Designing a minibinder for Cmr5

The target is Cmr5 from Dethiosulfovibrio, a protein associated with type III-B CRISPR systems. Its binding site is mostly helical and mixes hydrophobic side chains with polar and positively charged ones. The binder is a helical miniprotein of 87 residues. All structures and outcomes here are computed, and none is measured.

Target sequence: MTVTREQCFAQRAFKAVSDRIDGFGGSDRDKKLKEYKSFVRSFPALIQSCGLAQALAFAISKNHGDVVEDLMATLDHQGNSQDFQESVRTCQLRDYMRKSREAMDAAGWVKRYADGLIEDKE

Starting binder: NDDDDDEEEEEEKIIAEASGPEFLEQGLEFAQEVTNPELKEFLLEGLLKRVKKVLKKADDEEREELEKILRKVERALREVRRELRQQ

Predicted complex (target, then binder):
Amino acid sequence: MTVTREQCFAQRAFKAVSDRIDGFGGSDRDKKLKEYKSFVRSFPALIQSCGLAQALAFAISKNHGDVVEDLMATLDHQGNSQDFQESVRTCQLRDYMRKSREAMDAAGWVKRYADGLIEDKE
Amino acid sequence: NDDDDDEEEEEEKIIAEASGPEFLEQGLEFAQEVTNPELKEFLLEGLLKRVKKVLKKADDEEREELEKILRKVERALREVRRELRQQ
Repeated sequence: MTVTREQCFAQRAFKAVSDRIDGFGGSDRDKKLKEYKSFVRSFPALIQSCGLAQALAFAISKNHGDVVEDLMATLDHQGNSQDFQESVRTCQLRDYMRKSREAMDAAGWVKRYADGLIEDKE
Repeated sequence: NDDDDDEEEEEEKIIAEASGPEFLEQGLEFAQEVTNPELKEFLLEGLLKRVKKVLKKADDEEREELEKILRKVERALREVRRELRQQ
């Protein structure tokens, strides 16, 4: 295997963020992009400060299921966001710790591509 | 630079909301839904530290609500520790 975990995360995050950008449309596209970028930029810090479980719940409560989905795509996590949260609720401590480290890394890649691909408006 | 400043201010607002009483209560609710008692204890210990940290900076308006949350977290933590001792 010549592809590292980081290379996989980078490739998946690039695709996820690119698809998200292409998916925003309509008269409020620029506003939606700005909101997505702001939340994505804060998300690694949310995981660090309140933990993976609460960061996921917070993202959903703030209508940022899109960020959770793009994180899941980067992790190659099957299922929907509810399945992801259920896996966190039912896993053992060592699995939670691993999920948290992987999610932090993946969220960092999503953030990097959001920074690089979403331009500031004129 | 102005765009960068705006983004940092919005990020700070998002993180500050994640430290509010409503969201700390949601964290307790989530931790109590966790089925593995070792993970539940870990999450509750982290929540306890966060609630105590927020309490140090709380204004009078939030303090009473945060103290109620603190007592709930402490009770939940005692309960899970009792469960762990009985395994």

Every replacement is made in the binder, and each variant is compared with the running best, initially the starting design.

What happens on changing Glu17 to Lys? The modelled interface deteriorates. Glu17, in the first helix, lies against the target's Phe58 and forms a salt bridge with its Lys62, whereas lysine only grazes Phe58. The lost pairing may matter in this particular design, though that does not establish a general need for an acid here.

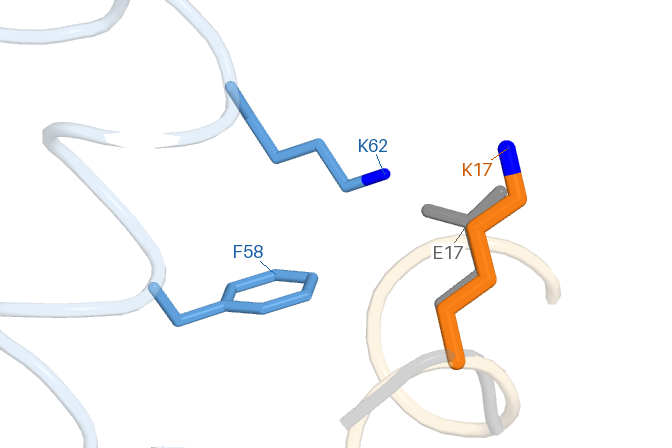
Glu17 to Lys beside target Phe58 and Lys62, with the old side chain gray, the new one orange and target residues blue. Throughout, dashed lines are the polar contacts of just the one model drawn; the text goes by what most predictions agree on, which may be fewer bonds.

How does a variant combining Glu10 to Ala, Ile14 to Val and Phe30 to Tyr fare? It is far less likely to bind, by the model. Both shortened side chains retreat from the target's Ser38. In the second helix, Tyr30 loses phenylalanine's contact with target Val88, and binder Thr35 loses its backbone hydrogen bond to target Arg89. A hydroxyl may fit poorly there, but the three replacements cannot be judged separately.

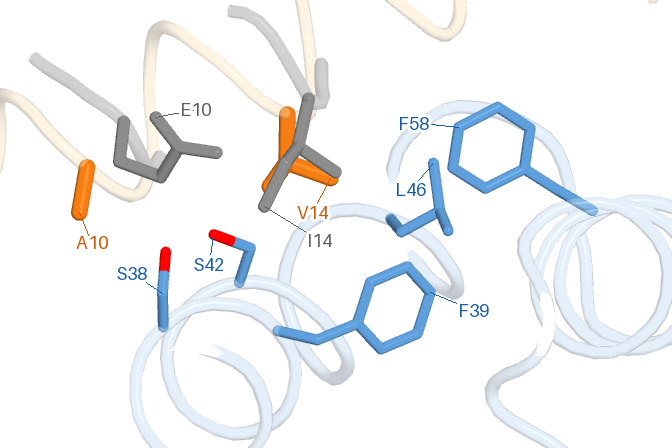
Ile14 to Val and Glu10 to Ala, with target Ser38, Phe39, Ser42, Leu46 and Phe58.

What follows from Leu24 to Gly? The modelled interface deteriorates sharply. Leu24 merely brushes the target's Gln54, so lost contact explains little. Glycine favors helices poorly and may unsettle the second helix.

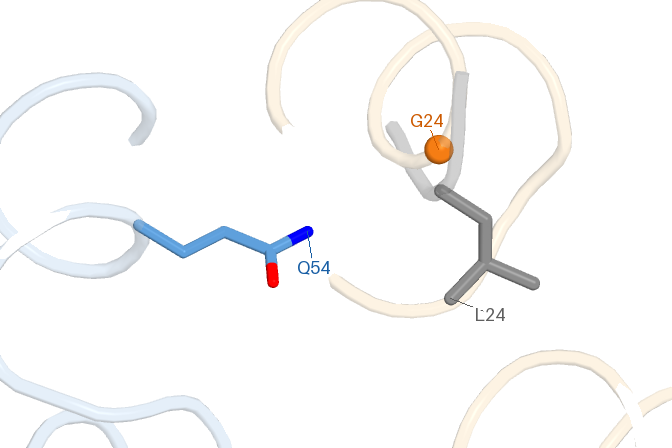
Leu24 to Gly near target Gln54.

What does Gln26 to Ala do? The modelled interface improves, and this variant becomes the running best. Glutamine has no steady target contact, while alanine rests against the target's Ala57. Binder Phe30 also gains target Ala57 and Gln85, and binder Val34 reaches target Arg89. A small, helix-favoring side chain probably lets the second helix settle closer.

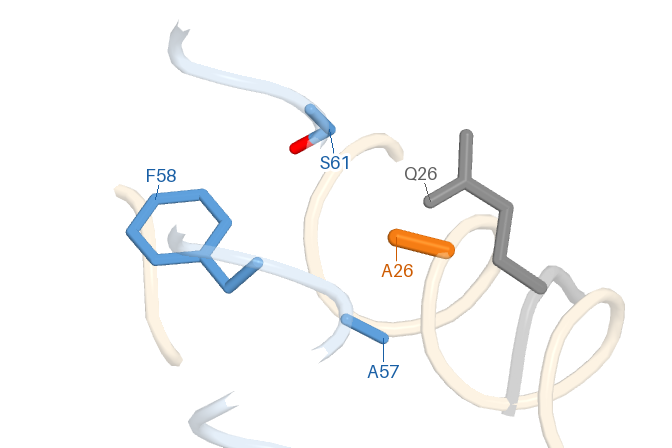
Gln26 to Ala, with target Ala57, Phe58 and Ser61.

With Ala26 in place, what is the effect of Phe42 to Val? Binding becomes less likely, by the model. From the third helix, phenylalanine spans the target's Leu93, Tyr96 and Met97, but valine reaches only Leu93. Binder Leu39 loses contacts too. This hydrophobic patch seems to need a larger side chain.

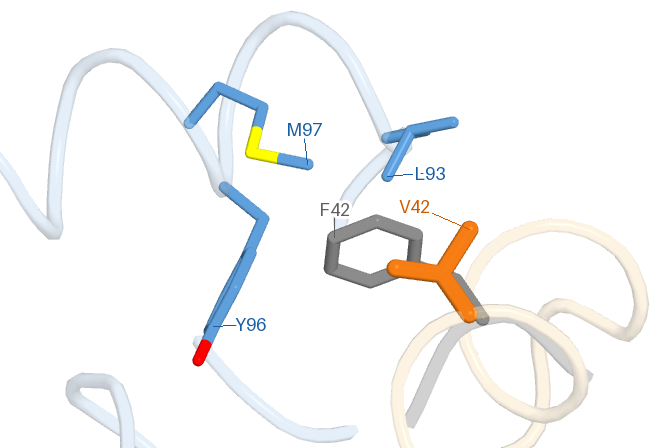
Phe42 to Val, with target Leu93, Tyr96 and Met97.

What comes of Glu17 to Leu, Phe30 to Gln and Leu47 to Ile together? The modelled interface deteriorates greatly. Leu17 cannot pair with target Lys62, while Ile47 sits closer to target Gln54. Gln30 hydrogen-bonds to target Arg89 but gives up the ring's packing on target Ala53, Gln85 and Val88, and binder Thr35 loses its hydrogen bonds. Removing the ring is a plausible cause, though it is not isolated.

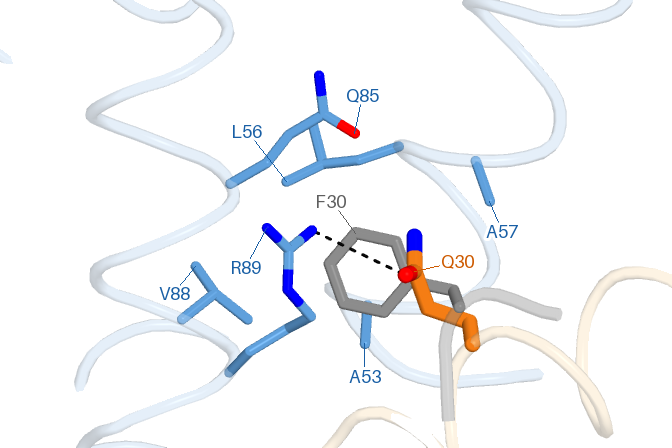
Phe30 to Gln, with target Ala53, Leu56, Ala57, Gln85, Val88 and Arg89.

How does Glu22 to Tyr compare? The variant is less likely to bind, by the model. Glutamate forms a salt bridge with the target's Lys62, while tyrosine finds no lasting partner. Binder Phe23 and Ala26 also lose packing, which suggests that the charge pair helps seat the start of the second helix.

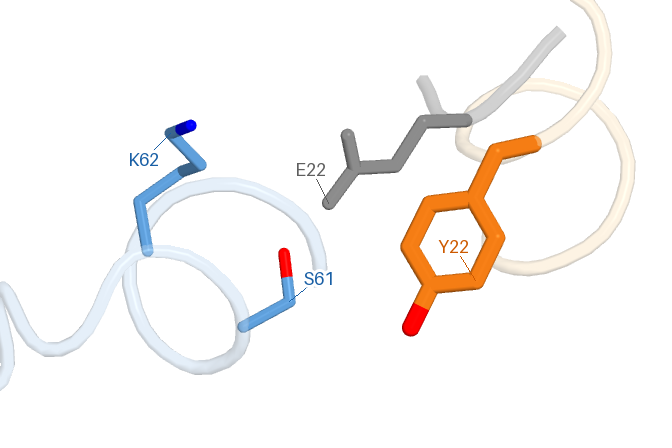
Glu22 to Tyr near target Ser61 and Lys62.

And Glu17 to Gln with Ala26 to Asn and Leu43 to Met? The modelled interface deteriorates badly. Gln17 keeps target Phe58 without the salt bridge, and Met43 keeps leucine's partners, target Ala53 and Tyr96. Asn26 leaves target Ala57 and only skims Ser61. That fits a preference for alanine at 26, although the other replacements may contribute.

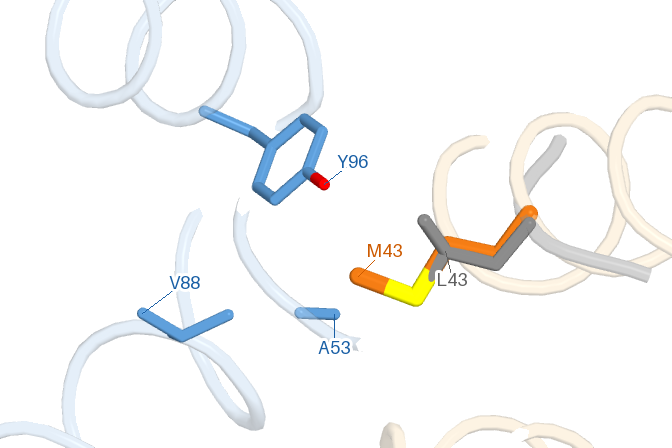
Leu43 to Met, with target Ala53, Val88 and Tyr96.

What results from Glu11 to Asn, Ile14 to Val and Glu17 to Asp? The modelled interface holds about level, so the running best stays. Positions 11 and 17 lose their salt bridges to target Arg41 and Lys62, and Val14 trades target Ser38 and Phe39 for Leu46. Binder Glu10 picks up Arg41, so the first helix seems able to compensate.

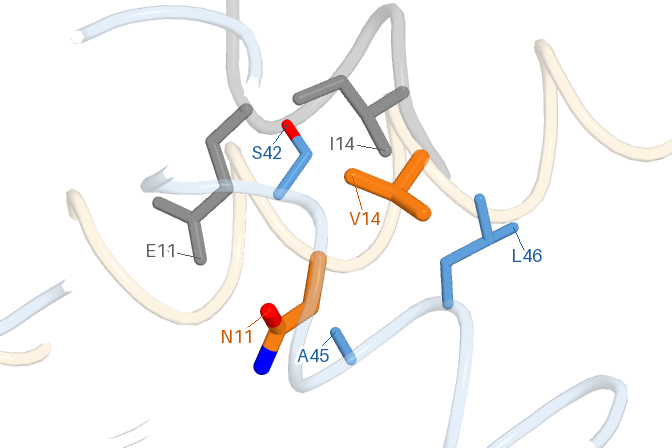
Ile14 to Val and Glu11 to Asn by target Ser42, Ala45 and Leu46, with the old binder laid onto the new pose.

What does Glu33 to Gln change? The variant is about as likely to bind, by the model. A salt bridge with the target's Arg89 gives way to simple packing, suggesting that the charge adds little.

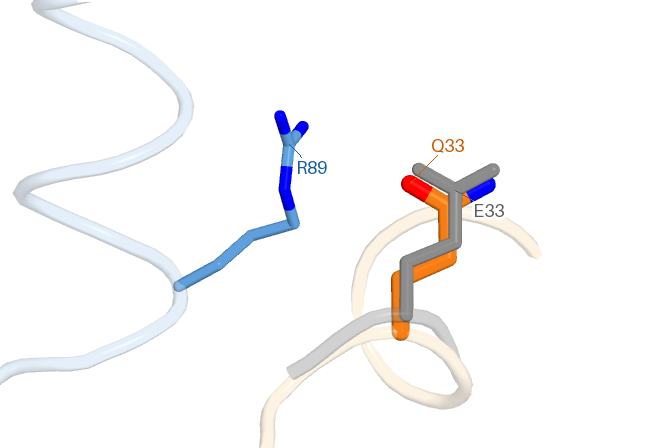
Glu33 to Gln beside target Arg89.

How does the design respond to Glu7 to Ala? The modelled interface is much the same. Glu7 pairs with target Lys37 but also lies near the like-charged target Asp120. Alanine just rests on Lys37, and losing both attraction and repulsion may balance out.

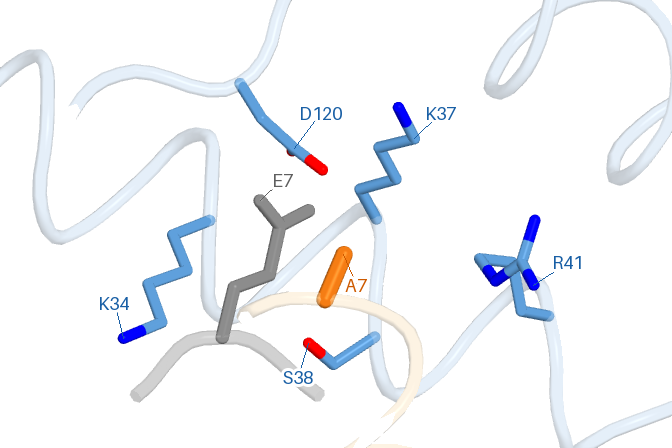
Glu7 to Ala, with target Lys37, Arg41 and Asp120.

What about Asp3 to Arg? By the model, the likelihood of binding hardly moves. Asp3, in the binder's opening loop, has only a glancing contact with target Lys121, and arginine holds none. The position is probably too peripheral for its charge to count.

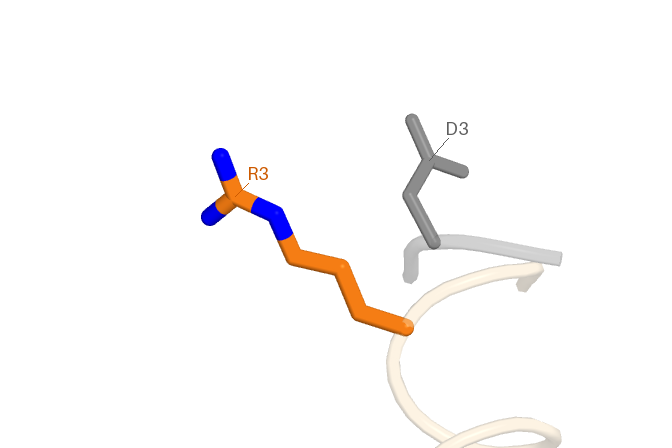
Asp3 to Arg, with the old binder laid onto the new pose and no target residue close enough to draw.

What happens with Leu43 to Tyr? Binding is far less likely, by the model. Leucine fits against the target's Ala53 and Tyr96, whereas tyrosine leaves both for Gln54. Binder Ala26 and Phe30 lose contacts, and Thr35 loses its backbone bond to target Arg89. The bulky ring appears to push the surfaces out of alignment.

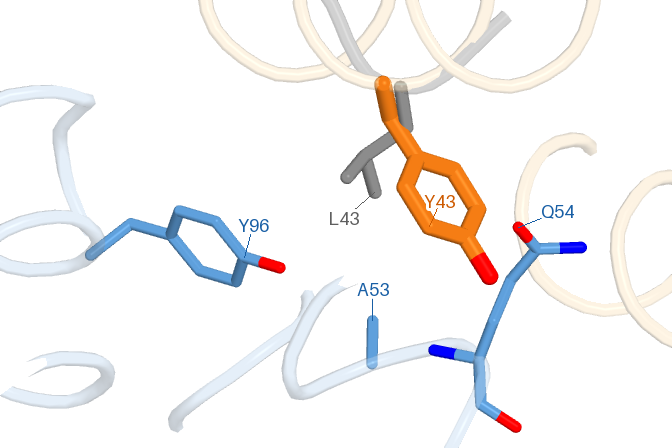
Leu43 to Tyr, with target Ala53, Gln54 and Tyr96.

How does Glu11 to Tyr turn out? The modelled interface is essentially unchanged. The salt bridge to target Arg41 goes, but the ring lies against that arginine and target Ser42, perhaps making up the difference.

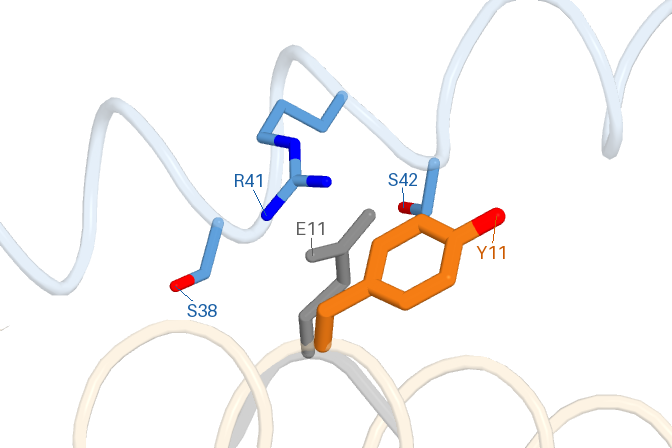
Glu11 to Tyr, with target Ser38, Arg41 and Ser42.

What is the joint effect of Glu7 to Asn, Glu17 to Lys and Arg50 to Asn? The variant is roughly as likely to bind, by the model. Salt bridges to target Lys37 and Lys62 disappear, and position 50, in the third helix, loses its hydrogen bond to target Gln54 and most of its contact with Cys50. These polar links seem dispensable in this combination. The contacts do not explain why Lys17 is tolerated here after its earlier cost.

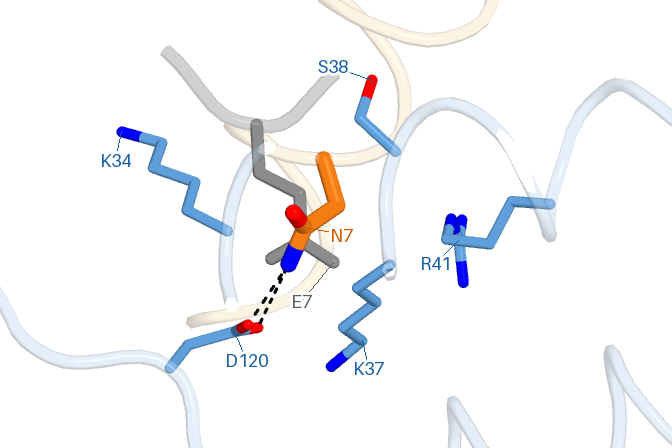
Glu7 to Asn near target Lys37, Arg41 and Asp120, with the old binder laid onto the new pose.

What does Glu7 to Asp bring? The modelled interface stays about the same. The shorter acid keeps the salt bridge with target Lys37 and no longer sits close to target Asp120, apparently a minor matter at this edge.

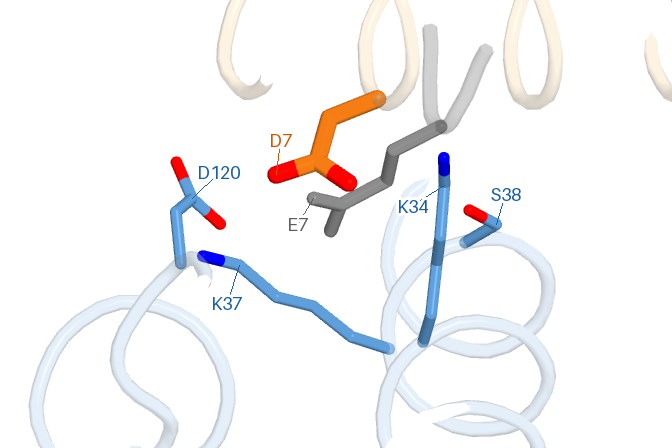
Glu7 to Asp, with target Lys37 and Asp120.

How does Leu39 to Phe fare? The modelled interface deteriorates severely. Leucine, in the third helix, nestles among the target's Cys91, Leu93 and Tyr96. Phenylalanine keeps Tyr96 but exchanges the others for Val88, while binder Phe30 and Val34 lose contacts with target Gln85 and Arg89, respectively. The ring is probably the wrong shape for this space.

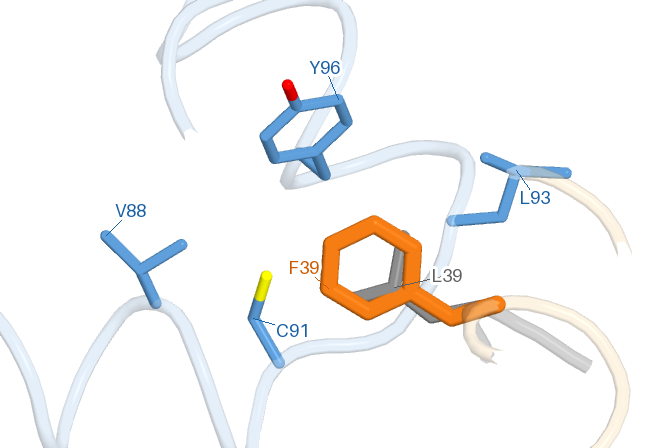
Leu39 to Phe, with target Val88, Cys91, Leu93 and Tyr96.

What follows from Glu33 to Gly? Binding is about equally likely, by the model. Glycine scarcely meets the target's Arg89, so, as with glutamine, the salt bridge appears optional.

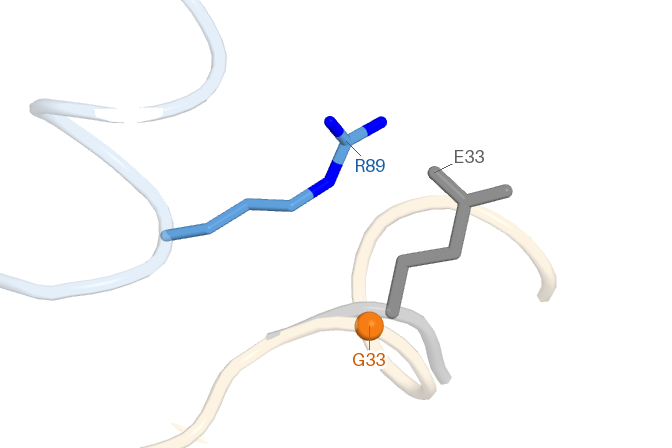
Glu33 to Gly beside target Arg89.

What do Glu17 to Lys, Glu33 to Gln and Phe42 to Tyr do together? This variant is more likely to bind, by the model, and becomes the running best. Lys17 and Gln33 give up the salt bridges to target Lys62 and Arg89, while Tyr42 covers the same target Leu93, Tyr96 and Met97 as phenylalanine. Neither of the first two helped when tried alone, which hints at the tyrosine. It is never tested alone, however, and the contacts do not explain the gain.

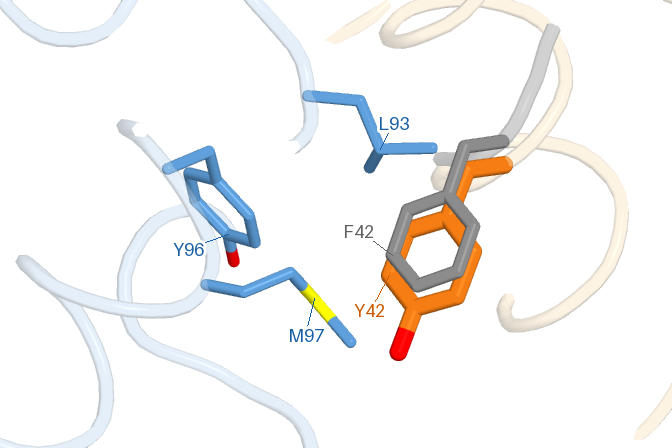
Phe42 to Tyr, with target Leu93, Tyr96 and Met97.

That variant is the overall best, with a confidently predicted interface. It carries Gln26 to Ala, Glu17 to Lys, Glu33 to Gln and Phe42 to Tyr.

Final binder: NDDDDDEEEEEEKIIAKASGPEFLEAGLEFAQQVTNPELKEYLLEGLLKRVKKVLKKADDEEREELEKILRKVERALREVRRELRQQ

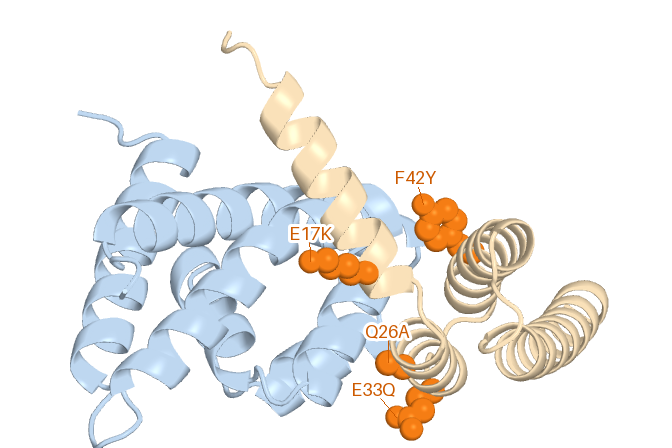
The whole final complex, with the target pale blue, the binder pale orange and side chains that differ from the start as orange spheres.

For this target, the predictions favor close hydrophobic packing by the binder's second and third helices. They favor a small alanine at 26 against target Ala57, and phenylalanine at 30 among target Ala53, Val88 and Arg89, although 30 is changed only in combinations. Leucine suits both 39 and 43 beside target Tyr96, and an aromatic ring at 42 spans target Leu93, Tyr96 and Met97. An acid at 22 is favored opposite target Lys62. Binder Phe23, on target Gln54 and Phe58, and Thr35, bonded to the backbone of target Arg89, also support the modelled interface but are never replaced.

The predictions disfavor aromatic rings at 39 or 43, a short side chain at 42, tyrosine at 22 and glycine at 24. They leave much more freedom at binder positions 3, 7, 11 and 33, while the effect at 17 depends on the rest of the design.